# Shaping a nanobody against a USP8 dimerization domain protein

The target was a USP8_dimer domain-containing protein from Haemonchus placei; the sequence used may represent just one domain of it.

Target sequence: MDDRVEDNMAFIMNVGERMSALMALGKPQKVSNTVPIVRYYRSMIEVHRMALSYLKNQDLERALVLLIRFCSFTIEELPKHHEFNTFAGEEKRTVFALLKPALDRAENLKKLLKAKFEVEAEEVRNYNAARQAKLEARRAQSGQAAERPTSIAASGEANVVNIV

The site was a largely helical surface, with hydrophobic side chains lying among lysines and glutamates. The binder was a 122-residue nanobody.

Starting sequence: QVQLVESGGGSVQPGGSLRLSCVVSGYTISSYVNGWFRQVPGKGLEWVSGISRGGGNTYYADSVKGRFTISQDNAKNTVYLQMNSLKPEDTAMYYCAAINLFGGDDFLKRYWGKGTQVTVSS

The two are predicted to dock like this:
């Protein structure tokens, strides 16, 4: 393994930024009255199916984003559609039957992901603290050798995006 | 500390009316989507009605449309469900709920009341 990779500081977005990014990805697009509402209901049923597929495959982040999108579009946007109060098709009944289970699942996934992100943030902090201690020790050794002819204590620090 | 307290349940004959109230403390109802769910013993929760942030839009399950009206009074921090033309199948425990989908640190937060019983029988 290349020791220079282990010397670099790691970076990870803080937990709040990561959670906010997931929330932003789940924000619904505006509903349009030019699209028949039944097409929106069918689309939401498919979004829900996709979310469950990601969940089955342990892709919790994508599952959460799609559940948020399903819930938020259904709650915040669909009611604005001019057909919302007159449409009585089975698709509407299906979407609203899925709503509470989807909210329950999204809340559980939010808790799991927040806890996971907190663990990852702690791991990065611990890694960086260990690297900083190594850098401090190297500087102390270089300072003790300062009476020797000019030598190189050449070691660059770089910020490295560490995908976790 | 958030509390939702339902009241106004009771027994009525078919065709009668009841008004449920949900008094909320610990948050401002205009910042949340508020709603009502109901549960018949031995069955799952059924969504009944909802009202958007600030009270601009109202939503109803098909089974109650035209008979039930949701409203809210932001000054009293209270959500209402007016139930008219009640039927025996409306018999259930009714729960008030609030949902904050996009509220800073606390997105997807949901709150529930303890419920109030509605019984419709001859």
């Amino acid at each position: 393994m290349d020791d220079r990779v282990e010397d670099n500081m790691a970076f990870i977005m803080n937990v709040g930024e990561r959670m906010s990014a997931l929330m932003a990805l789940g924000k619904p697009q505006k509903v349009s009255n030019t699209v028949p509402i039944v097409r929106y209901y069918r689309s939401m049923i498919e979004v829900h199916r996709m979310a469950l597929s990601y969940l089955k495959n342990q892709d919790l982040e994508r599952a959460l984003v799609l559940l948020i999108r399903f819930c938020s579009f259904t709650i915040e946007e669909l009611p604005k559609h001019h057909e919302f109060n007159t449409f009585a098709g089975e698709e509407k009944r299906t979407v609203f039957a899925l709503l509470k289970p989807a909210l329950d699942r999204a809340e559980n996934l939010k808790k799991l992901l927040k806890a996971k992100f907190e663990v990852e943030a702690e791991e990065v902090r611990n890694y960086n603290a260990a690297r900083q201690a190594k850098l401090e020790a190297r500087r102390a050794q270089s300072g003790q050798a300062a009476e020797r002819p000019t030598s190189i204590a050449a070691s660059g620090e770089a910020n490295v995006v560490n995908i976790v | 500390q958030v509390q939702l307290v339902e009241s106004g349940g009771g027994s009525v004959q078919p065709g009668g009316s009841l008004r449920l109230s949900c008094v909320v403390s610990g948050y401002t109802i205009s910042s949340y989507v508020n709603g009502w769910f109901r549960q018949v013993p031995g069955k799952g929760l059924e969504w009944v009605s909802g009202i958007s942030r600030g009270g601009g839009n109202t939503y109803y399950a098909d089974s109650v449309k035209g008979r039930f009206t949701i409203s809210q009074d932001n000054a009293k921090n209270t959500v209402y469900l007016q139930m008219n033309s009640l039927k025996p199948e409306d018999t259930a425990m009714y729960y008030c709920a609030a949902i904050n989908l996009f509220g800073g640190d606390d997105f997807l937060k949901r709150y529930w009341g303890k419920g109030t019983q509605v019984t419709v029988s001859s």

Residues are numbered sequentially along each chain, not by an antibody convention. All structures and binding changes here were computed, not observed. Mutations always refer to the binder, and each variant was built on the reference, the best design up to that point.

## 1. F102W+L108R

Both positions lay in CDR3. F102 had packed against target M23, K27, P28 and S72, and L108 against target I68, A106 and K110.

In summary, the prediction was a large setback. No reliable binding pose emerged. Tryptophan may have been too bulky, or arginine unwelcome between hydrophobic residues and a lysine, but the effects could not be separated.

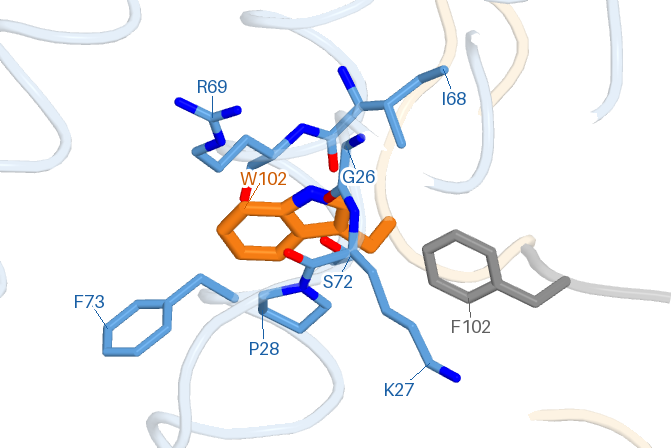
F102W, overlaid on the earlier design's pose near target K27, P28 and S72, with the old side chain gray, the new one orange and target residues blue. Dashes in these pictures mark polar contacts in a single prediction; a bond that most other predictions lack is treated as absent in the text.

## 2. L101Y+F102L+R110E

In CDR3, L101 had touched target S72, I75 and E76, beside F102 on its patch around target P28. R110 had formed salt bridges with target D104 and E107.

With these mutations present, the binder's hold was predicted to loosen greatly. The complex could not be placed with confidence. Glutamate facing acidic residues was a plausible cause, although either neighboring size change could also have hurt.

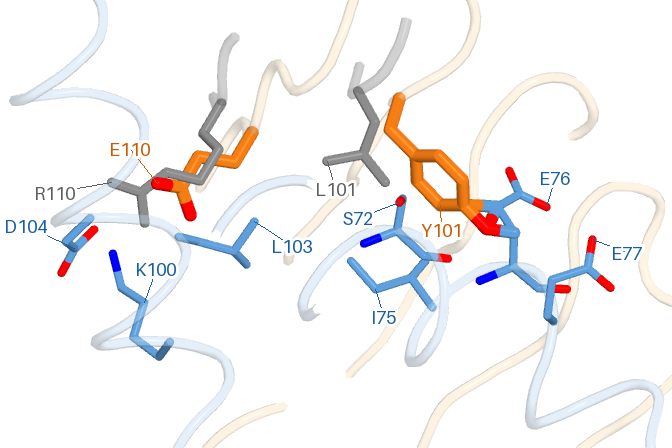
L101Y and R110E, with target S72, I75, E76, D104 and E107.

## 3. F107Y

F107, in CDR3, had packed against target M19, M23, I68 and K110, with a backbone hydrogen bond to that lysine.

F107Y was predicted to be neutral for binding and was not kept. Tyrosine retained the hydrogen bond and touched target S20 and M23. Binder D106 gained a salt bridge to target K110, while binder L101 and F102 lost some packing, so gains and losses may have canceled.

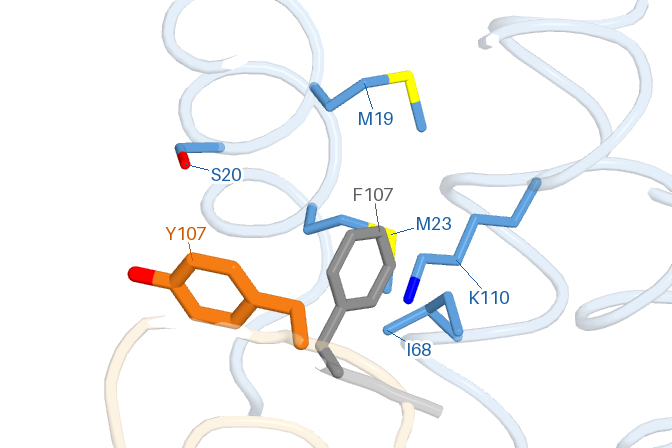
F107Y among target M19, S20, M23, I68 and K110.

## 4. G104D

G104, in CDR3, had only grazed target M23.

On this binder, G104D gave tighter predicted binding and became the reference. The aspartate made no lasting target contact, but binder F102 reached target G26, and binder D106 paired with target K110. Replacing a flexible glycine may have steadied the loop. The salt bridge alone seemed insufficient, since it had also appeared with the neutral F107Y.

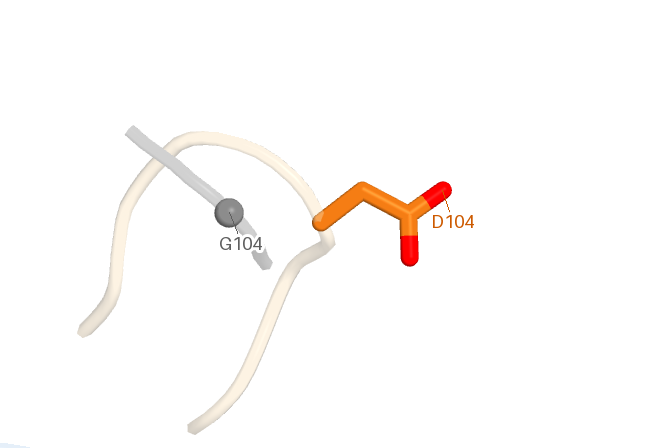
G104D, with no target residue near enough to draw.

## 5. V33W

V33, in CDR1, had rested against target I75.

Set against the reference, V33W was computed to bind better, and it was carried forward. Tryptophan met the same isoleucine, perhaps covering it more fully. Binder L101 lost contact with that residue, and binder R110 lost its salt bridge to target E107, so the contacts did not clearly explain the gain.

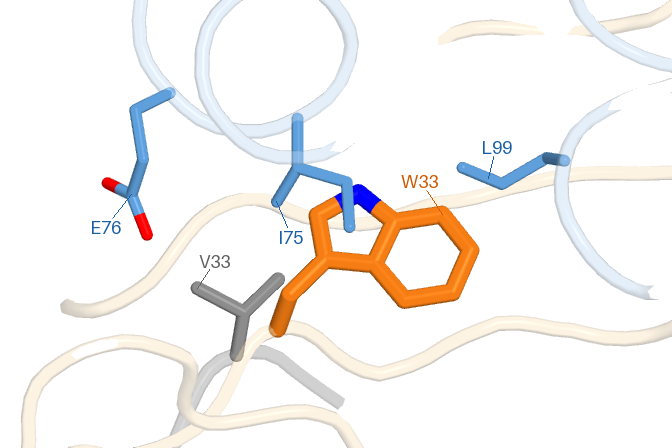
V33W beside target I75, E76 and L99.

## 6. L108N

In the current reference, CDR3's L108 lay against target A106, E107 and K110.

For L108N, expected binding was far weaker than the reference's, and no dependable pose was found. Asparagine is close to leucine in size but polar, suggesting that this position needed a nonpolar surface against the target helix.

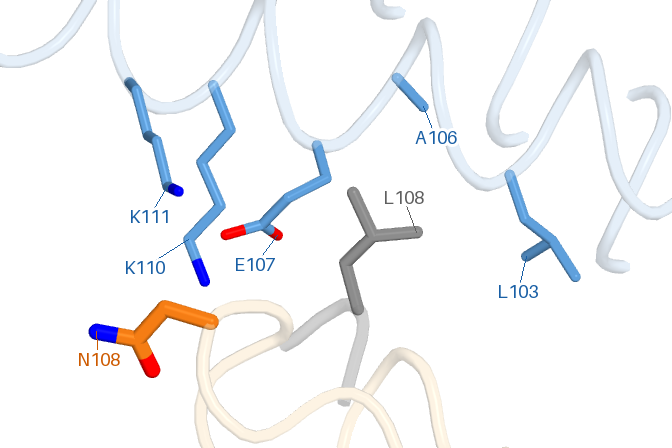
L108N, overlaid on the earlier design's pose near target A106, E107 and K110.

## 7. L108Y

The same leucine, packed against target A106, E107 and K110, was replaced with an aromatic residue.

The prediction amounted to a major setback. Tyrosine touched target M23, E107 and K110 and made a backbone hydrogen bond to the lysine, whose salt bridge with binder D106 disappeared. The larger ring probably disturbed the loop's fit: making contacts did not ensure a good interface.

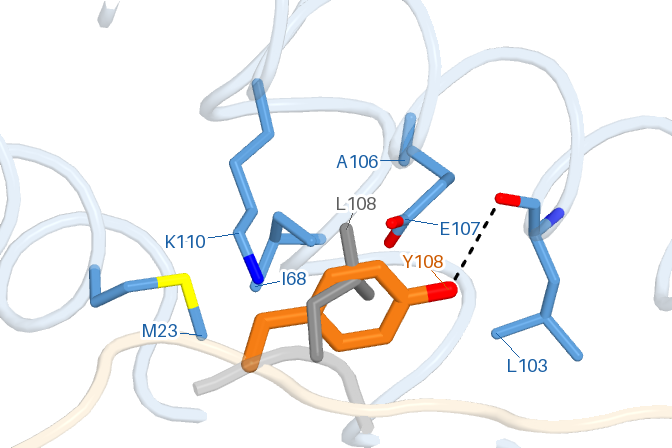
L108Y among target M23, I68, A106, E107 and K110.

## 8. F107I

F107 had covered target M19, M23 and I68, besides packing and hydrogen bonding with target K110.

With isoleucine present, the modelled hold loosened. The new side chain touched only the lysine, the backbone hydrogen bond shifted to binder L108, and binder F102 left target P28. Isoleucine branches close to the backbone and may have been unable to reach the methionines.

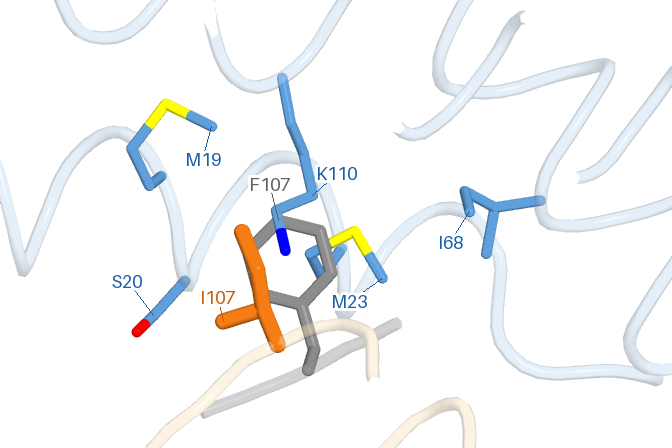
F107I with target M19, M23, I68 and K110.

## 9. L108G

This mutation removed the side chain that had packed against target A106, E107 and K110.

L108G was predicted to be strongly unfavorable, leaving no trustworthy pose. Glycine offers no side-chain packing and adds flexibility. Together with the asparagine and tyrosine results, this suggested that the position required both leucine's nonpolar character and roughly its size.

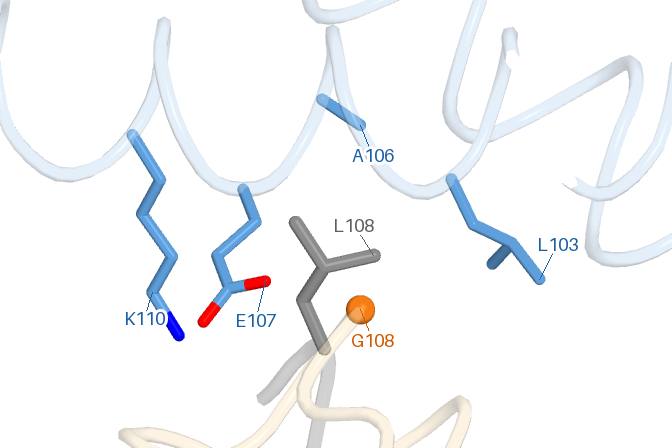
L108G with target L103, A106, E107 and K110.

## 10. T58S+F107L

T58, in CDR2, had brushed target N85. F107 had occupied the patch formed by target M19, M23, I68 and K110.

This pair was predicted to bind much like the reference, which stayed in place. Serine made no persistent contact, and binder L108 lost its packing on target K110. Leucine at 107 kept target M23 and the backbone hydrogen bond. Tyrosine had kept both and isoleucine neither, so these interactions may have mattered more than aromaticity.

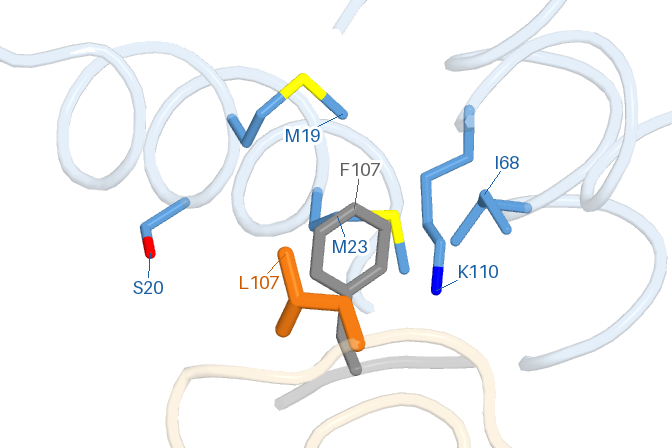
F107L with target M19, M23, I68 and K110.

## 11. W33S+R53K+R110S

W33 had packed on target I75, and CDR2's R53 had formed a salt bridge with target E76. R110 had lain along target L103, D104 and E107, pairing with the aspartate.

Compared with the reference, computed binding was essentially indistinguishable, and the variant was dropped. S33 scarcely reached the isoleucine, and K53 held no stable contact. However, S110 hydrogen bonded to target E107 through side chain and backbone, and binder F102 gained target E76. These gains may have offset the losses.

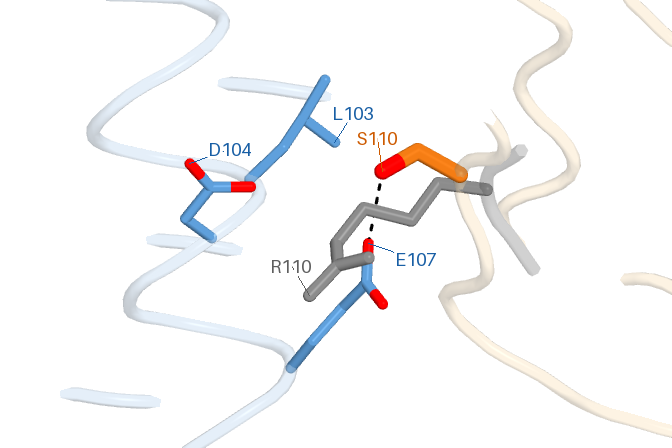
R110S beside target L103, D104 and E107.

## 12. T58L+L101E+R110F

T58 had skimmed target N85, L101 had packed against target C71 and S72, and R110 had paired with target D104.

We would expect this variant to bind far more weakly than the reference. It yielded no credible pose. Glutamate at 101 might have been repelled by target E76, and phenylalanine at 110 would have faced acidic residues, but no single mutation could be blamed.

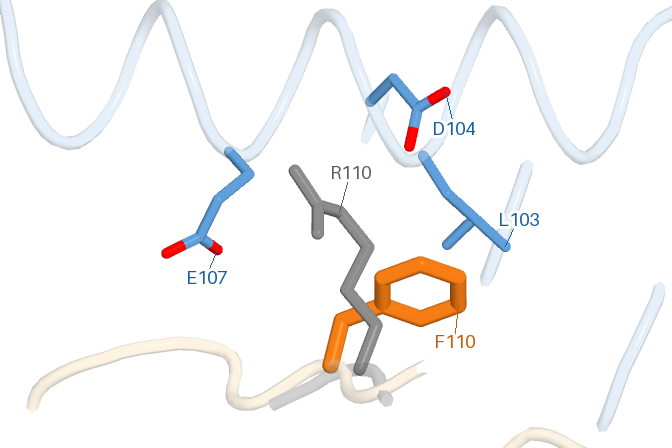
R110F beside target L103, D104 and E107.

## 13. N100R+R110S

N100, in CDR3, had made no regular target contact. R110 had touched target L103 and E107 and formed a salt bridge with target D104.

Overall, the prediction was an improvement, and both mutations entered the reference. R100 also stayed clear of the target, while S110 again hydrogen bonded to target E107. A short polar residue may have suited this spot, or R100 may have supported the loop indirectly; neither was tested alone.

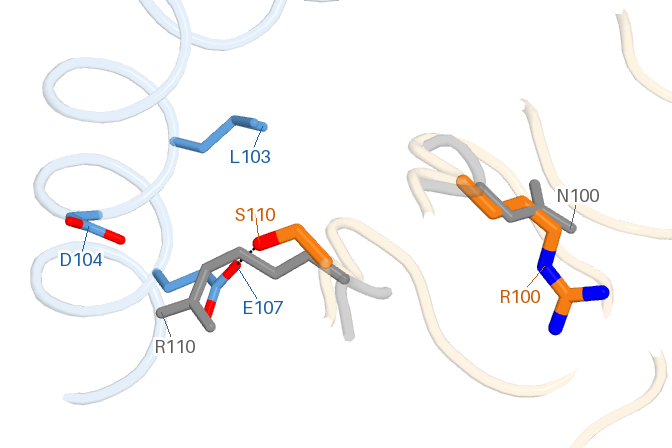
R110S and N100R, with target L103, D104 and E107.

## 14. K109R

K109, in CDR3, had made only glancing contact with target E107.

With K109R present, predicted binding held steady, and the reference was unchanged. Arginine stayed equally peripheral, so exchanging one positive side chain for another probably altered little.

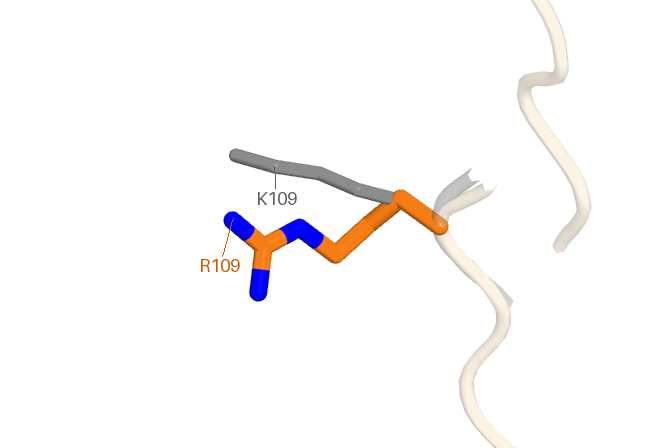
K109R, with no target residue within drawing range.

## 15. T28S

T28, in CDR1, had no sustained contact with the target.

T28S was computed to be neutral and was not adopted. Serine likewise stayed off the target, and losing a methyl group away from the interface apparently mattered little.

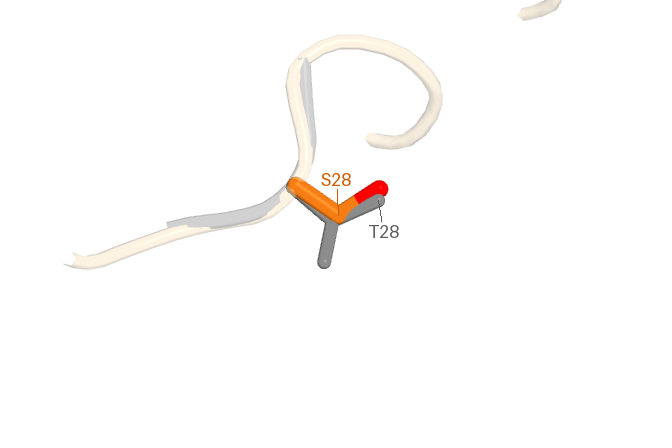
T28S, with no target residue close enough to show.

## 16. T28S+S52E+L101T

Neither T28 nor CDR2's S52 had consistently touched the target. L101 had packed against target C71 and S72.

This combination gave tighter predicted binding and became the reference. S28 and E52 made no steady contacts, but T101 packed against target S72, I75 and E76 and hydrogen bonded to the glutamate. Binder F107 reached target L64, and binder L108 moved from target A106, E107 and K110 toward target I68 and C71.

Threonine's methyl and hydroxyl groups plausibly suited this mixed surface. T28S had been neutral alone, but the contributions of S52E and L101T remained unresolved.

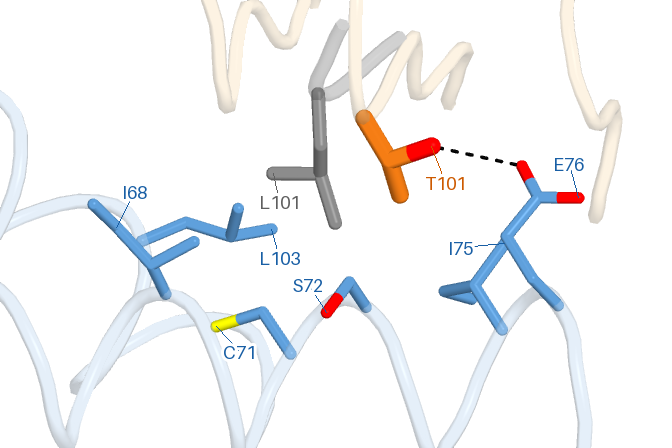
L101T among target C71, S72, I75 and E76.

## What the predictions favored

The best design carried T28S+V33W+S52E+N100R+L101T+G104D+R110S. It was predicted to bind far better than the start, with a confidently modelled interface.

Final sequence: QVQLVESGGGSVQPGGSLRLSCVVSGYSISSYWNGWFRQVPGKGLEWVSGIERGGGNTYYADSVKGRFTISQDNAKNTVYLQMNSLKPEDTAMYYCAAIRTFGDDDFLKSYWGKGTQVTVSS

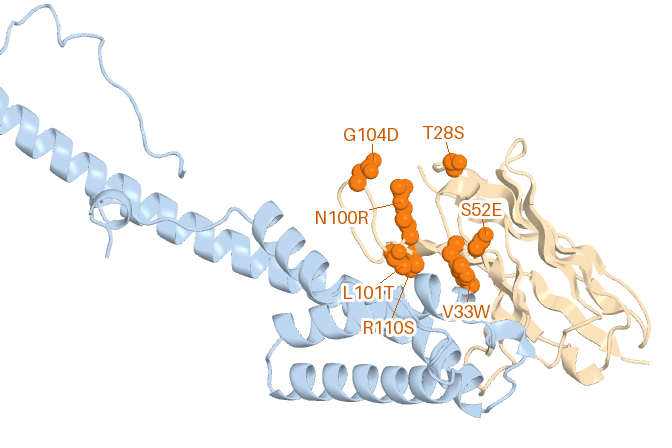
The final complex, with the target pale blue, the binder pale orange and side chains differing from the start as orange spheres.

The predictions favored a hydrophobic CDR3 core, with binder F102, F107 and L108 covering the region around target M23 and I68. Position 108 appeared to need leucine's size and nonpolar character. Position 107 accepted phenylalanine, tyrosine and apparently leucine, all preserving the backbone hydrogen bond to target K110. Binder F102 was changed only in combinations, leaving its tolerance uncertain.

Around this core, tryptophan was favored over valine at binder position 33, and aspartate over glycine at 104. Improved combinations placed small hydroxyl-bearing residues at 101 and 110, near target glutamates. Binder R53 and D106 supplied salt bridges to target E76 and K110, while binder L45, W47, Y59 and W112 provided packing that no variant probed.

The predictions argued against polar, bulky or absent side chains at binder position 108, and against isoleucine at 107. More tentatively, they discouraged glutamate at 101 or 110, where it would approach the target's own negative charges.